# Binder substitutions against a DUF2203 domain-containing protein

The target is a DUF2203 domain-containing protein from a Planctomycetaceae bacterium.

Target sequence: MPDGHDEPRQLFTLEEANQRLPLVRAIVRDIVTLFQDLHDRRERLNELRNRSQHSEYRDEVEQMERDLEGDIETLESYVVELKELGVALKDPLLGLVDFRTLADGREAYLCWKLGEDEISWWHELDSGFSDRRPIVELEEPVPTPSSGGDDTGNAST

Starting minibinder: GEEEEEEEDEAVVEFFISFIETILKLAEIMLEELAESGEDSEEVEEMRELYEELEKGLARAKETGDIEEAIEALRKAYRFLVRVAKALQ

Every structure and outcome here is a prediction, and none rests on a binding measurement.

## Trial 1: E6->Y and L88->A

Q: The binder's loop residue E6 touches target L125, and its helix 3 residue L88 rests on target H54 and S55. What follows from E6->Y with L88->A?

A: The pair ranks far worse than the starting design, which remains the incumbent. Neither new residue keeps a steady target contact. Alanine is probably too short to replace leucine, though either loss could matter.

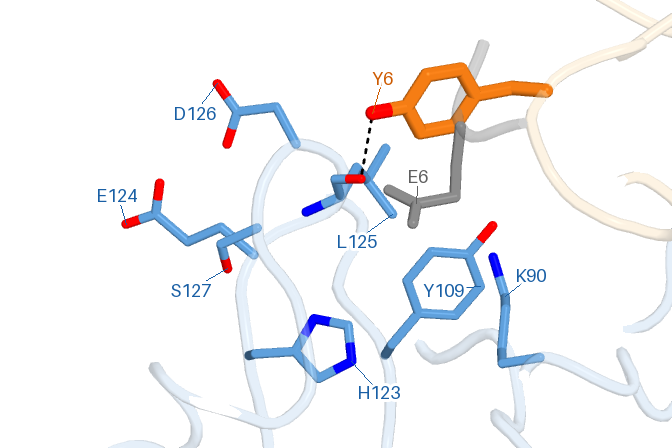
Binder E6->Y near target L125, with the old side chain gray, the new one orange and target residues blue. These views use one predicted model apiece and draw its polar contacts as dashes; some don't hold up in repeat predictions, and the text doesn't count them.

## Trial 2: F15->Y and E33->Y

Q: In binder helix 1, F15 nestles among target F35, L38, H39, R42 and L93, while E33 hydrogen-bonds to target H54. How do F15->Y and E33->Y fare?

A: They come out far behind in the prediction. Y15 hydrogen-bonds to the target's H39 backbone but loses L38, R42 and L93; Y33 touches H54 without a hydrogen bond. The new bond may not repay these losses.

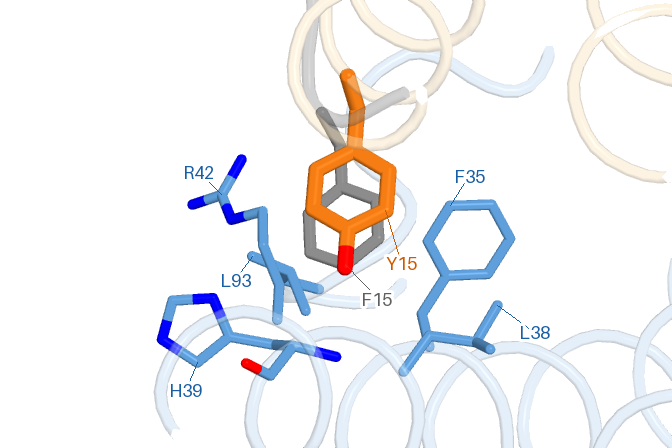
Binder F15->Y beside target F35, L38, H39, R42 and L93.

## Trial 3: L26->R

Q: Binder L26, in helix 1, lies against target L45, L48 and R49. What does L26->R do?

A: It is computed to be strongly unfavorable, with no reliable binding arrangement. A positive charge probably suits neither the leucines nor the neighboring arginine.

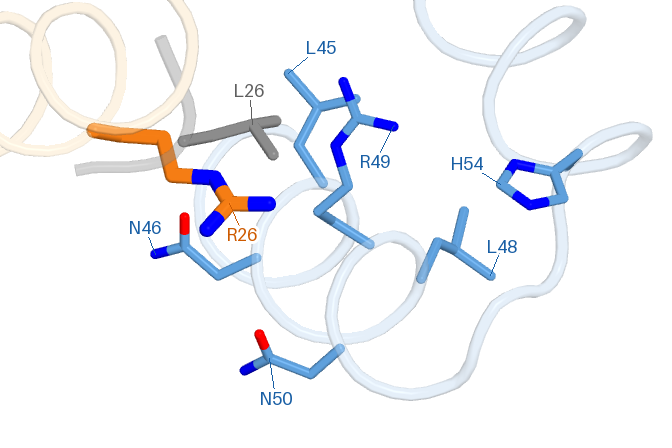
Binder L26->R near target L45, L48 and R49.

## Trial 4: F15->Q and F19->Y

Q: Binder F19 sits one turn from F15, and both touch target L38 and R42. What about F15->Q with F19->Y?

A: This design ranks worse, and the binder shifts. Q15 retains only target F35 and L93, whereas Y19 keeps its partners and adds L68. Losing the ring at 15 is a plausible cause, but it is not tested alone.

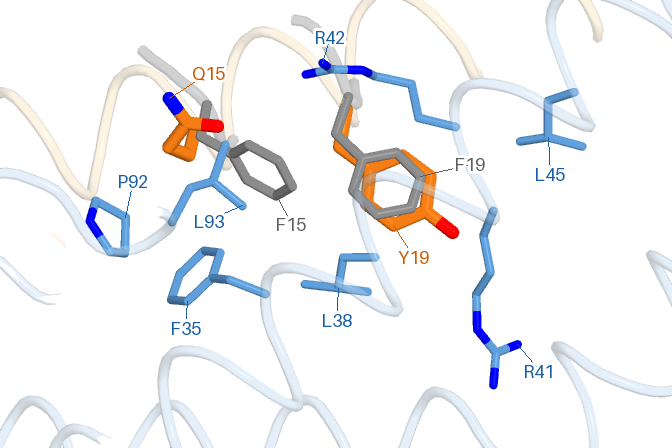
Binder F15->Q and F19->Y near target F35, L38, R42 and L93.

## Trial 5: L81->G

Q: In helix 3, binder L81 leans on target V61. Where does L81->G place the design?

A: Far behind the incumbent in the prediction. G81 only grazes target Y57 and V61. Glycine removes nonpolar surface and may also loosen the helix.

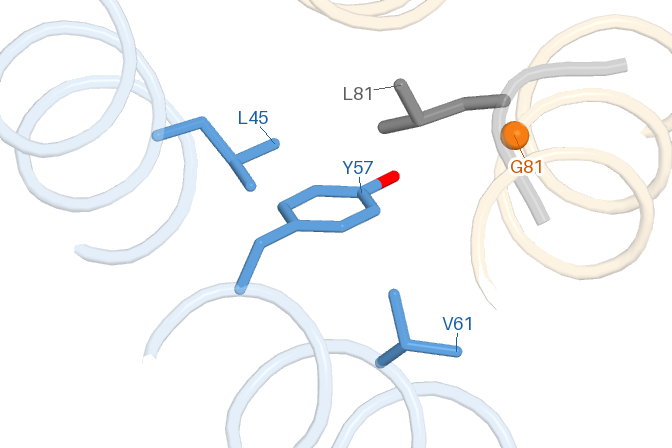
Binder L81->G near target Y57 and V61.

## Trial 6: I23->R

Q: Binder I23, in helix 1, just brushes target L45. What happens with I23->R?

A: It ranks much worse, and the model cannot place the binder with confidence. So light a contact hardly explains this; arginine may bury a charge or disturb the binder's own core.

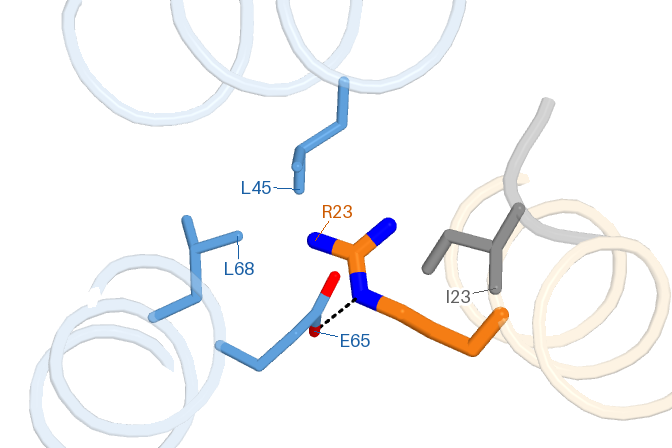
Binder I23->R near target L45, E65 and L68.

## Trial 7: F15->N and A85->D

Q: Binder F15 fills its site around target F35, and A85 in helix 3 meets target R58 and V61. What comes of F15->N with A85->D?

A: The combination is computed to be highly unfavorable and yields no dependable complex. Both substitutions put polar groups against nonpolar surface, so either could be responsible.

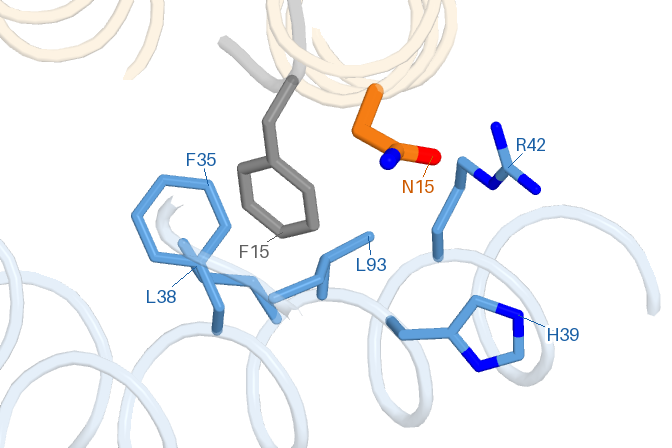
Binder F15->N near target F35, L38 and H39.

## Trial 8: E6->V and L81->W

Q: Binder E6 contacts target L125, and binder L81 contacts target V61. How does E6->V with L81->W compare?

A: It comes out behind in the prediction. V6 has no steady partner, while W81 reaches target L45, V61 and M64. The binder shifts, and its T22 loses target L45 and N46, suggesting that the large ring may displace helix 1.

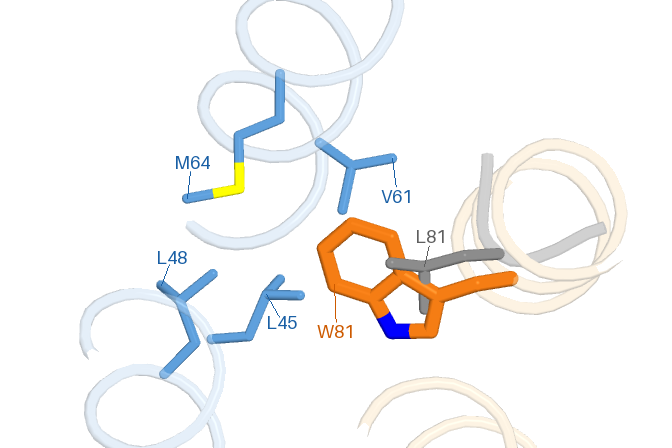
Binder L81->W near target L45, V61 and M64.

## Trial 9: A11->G and L26->I

Q: In helix 1, binder A11 skims target K90, D91 and P92, and L26 touches target L45, L48 and R49. What do A11->G and L26->I bring?

A: They rank worse, with the binder repositioned. G11 only grazes target K90; I26 keeps L45 but trades L48 and R49 for Y57. Both residues favor helices less than those they replace, which may contribute.

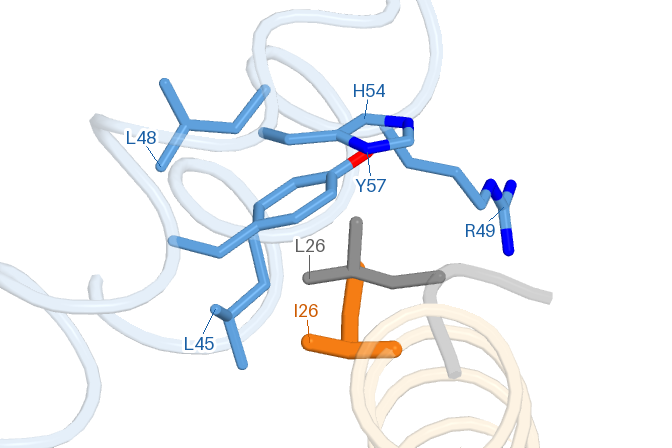
Binder L26->I near target L45, L48, R49 and Y57.

## Trial 10: E6->L and F15->Y

Q: With binder E6 on target L125 and binder F15 in the site around target F35, what results from E6->L and F15->Y?

A: The result is computed to be unfavorable. L6 moves to target H5. Y15 again bonds to the H39 backbone while losing L38, R42 and L93, which suggests that the hydroxyl pulls the ring out of its seat.

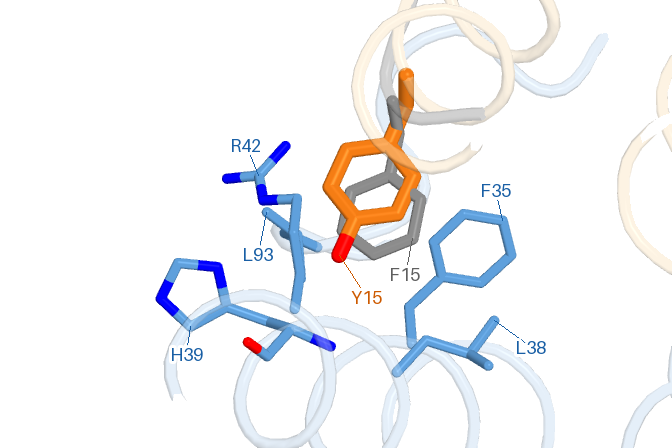
Binder F15->Y among target F35, L38, H39 and R42.

## Trial 11: A11->R and I67->L

Q: Binder A11 lightly touches target K90, D91 and P92, as binder I67 in helix 3 does target V79. How do A11->R and I67->L rank?

A: Worse than the incumbent. R11 lies on target K90 and forms a salt bridge with D91, while L67 still only brushes V79. Elsewhere, binder L26 leaves target L45 and L48, perhaps outweighing the added charge pair.

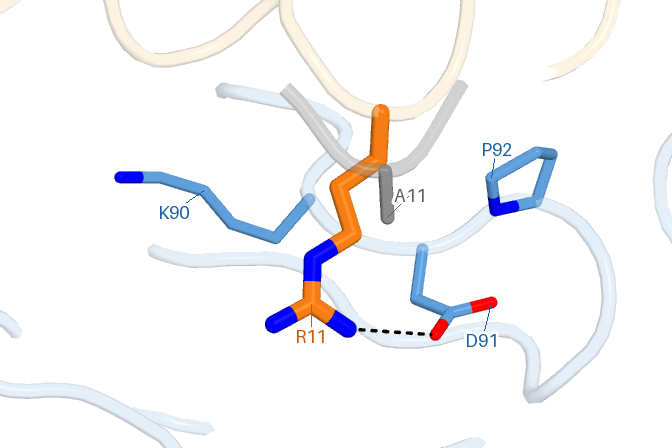
Binder A11->R near target K90, D91 and P92.

## Trial 12: K25->Y and R79->E

Q: Binder K25, in helix 1, touches the like-charged target R49, and binder R79, in helix 3, pairs with target E69. What is the effect of K25->Y with R79->E?

A: The design falls behind in the prediction. Y25 stays on R49 without the repulsion, but E79 has no steady contact. Exchanging a salt bridge for a negative charge near target glutamates may cost more than tyrosine gains.

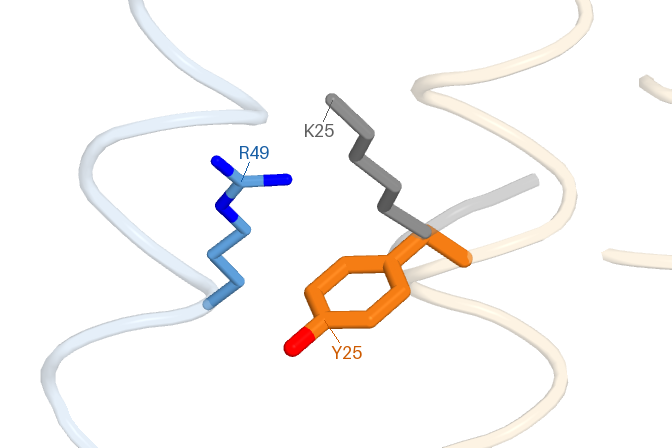
Binder K25->Y beside target R49.

## Trial 13: G1->S and V82->I

Q: Binder G1, at the chain's start, has no steady partner, while V82 in helix 3 touches target E62 and E65. What about G1->S with V82->I?

A: The pair comes out far ahead in the prediction and becomes the incumbent. S1 remains unengaged, while I82 meets target V61 and E65. The binder shifts, bringing its L81 onto target M64 and its F19 and Y78 to target R41. Better nonpolar filling by isoleucine is the likelier explanation, though it is not isolated.

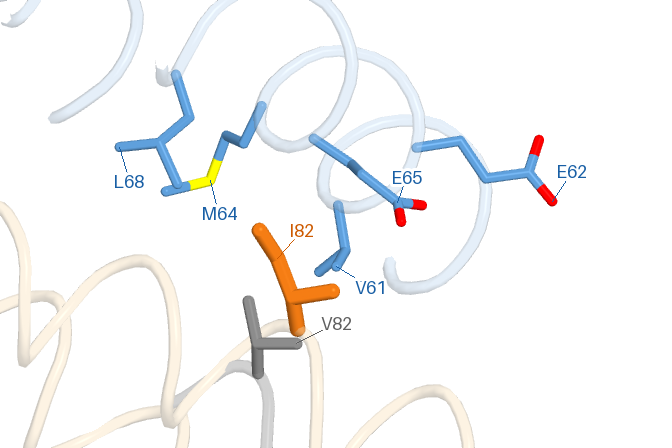
Binder V82->I near target V61, E62, M64 and E65.

## Trial 14: E8->W and E33->D

Q: In this incumbent, the binder's loop residue E8 rests on target A88, and E33 hydrogen-bonds to target H54. How do E8->W and E33->D fare?

A: They rank far worse, and both are dropped. W8 lies against target V79, L82 and L89, and D33 keeps the bond to H54. These reasonable-looking contacts do not explain the outcome.

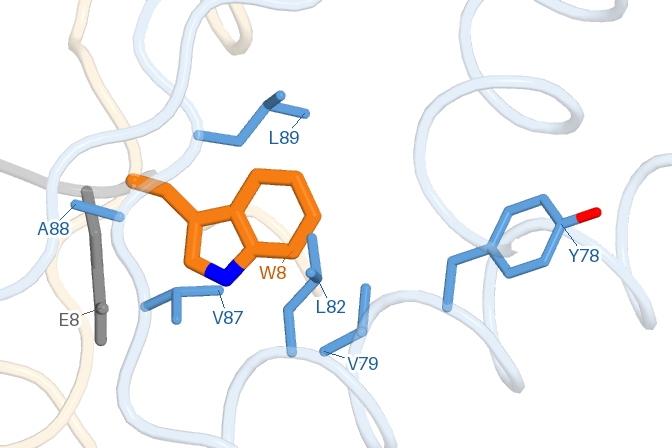
Binder E8->W near target V79, L82, A88 and L89.

## Trial 15: D9->F

Q: The binder's loop residue D9 has no steady target contact. What does D9->F change?

A: It is computed to be favorable and is kept. F9 settles against target V79, L82, K83 and L89, and binder E8 gains a backbone hydrogen bond to the target's strand at L89. The ring probably covers a largely nonpolar patch while letting the loop align with that strand.

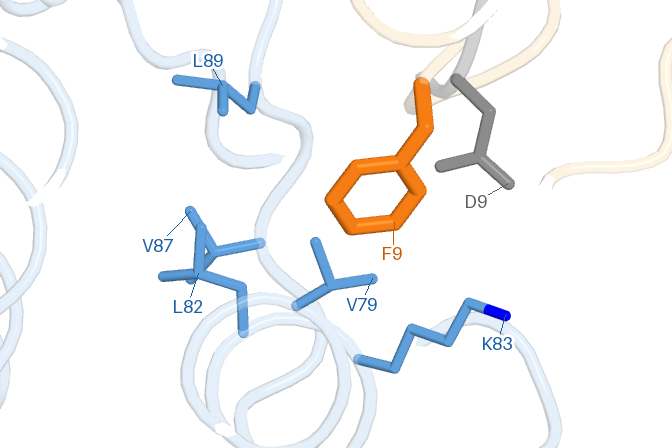
Binder D9->F near target V79, L82, K83 and L89.

## What this target wants

The best design carries G1->S, D9->F and V82->I, and ranks far better than the start.

Final sequence: SEEEEEEEFEAVVEFFISFIETILKLAEIMLEELAESGEDSEEVEEMRELYEELEKGLARAKETGDIEEAIEALRKAYRFLIRVAKALQ

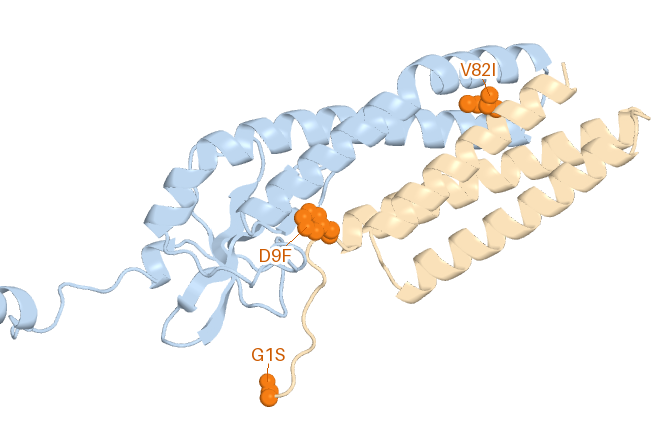
The final complex, with the target pale blue, the binder pale orange and side chains differing from the start as orange spheres.

The predictions favor nonpolar coverage from the binder's opening loop and helices 1 and 3. Binder F9 covers the patch around target V79, L82 and L89. Binder V12, F15, F16 and F19 line the surface around target F35 and L38, and L26 covers target L45 and L48. In helix 3, medium-sized aliphatic residues at 81 and 82 suit target V61 and M64, with a small alanine at 85.

Polar partners border this core in the model: binder S18 bonds to target R42, and binder R75, R79 and K86 face target E65, E69 and E76.

The predictions argue against arginine at binder 23 or 26 and glycine at 81. Less directly, since these substitutions come in pairs, they disfavor polar groups at 15 and 85, tryptophan at 8 or 81, and charge reversal at 79. An added hydrogen bond or salt bridge is not enough to expect tighter binding when packing is lost.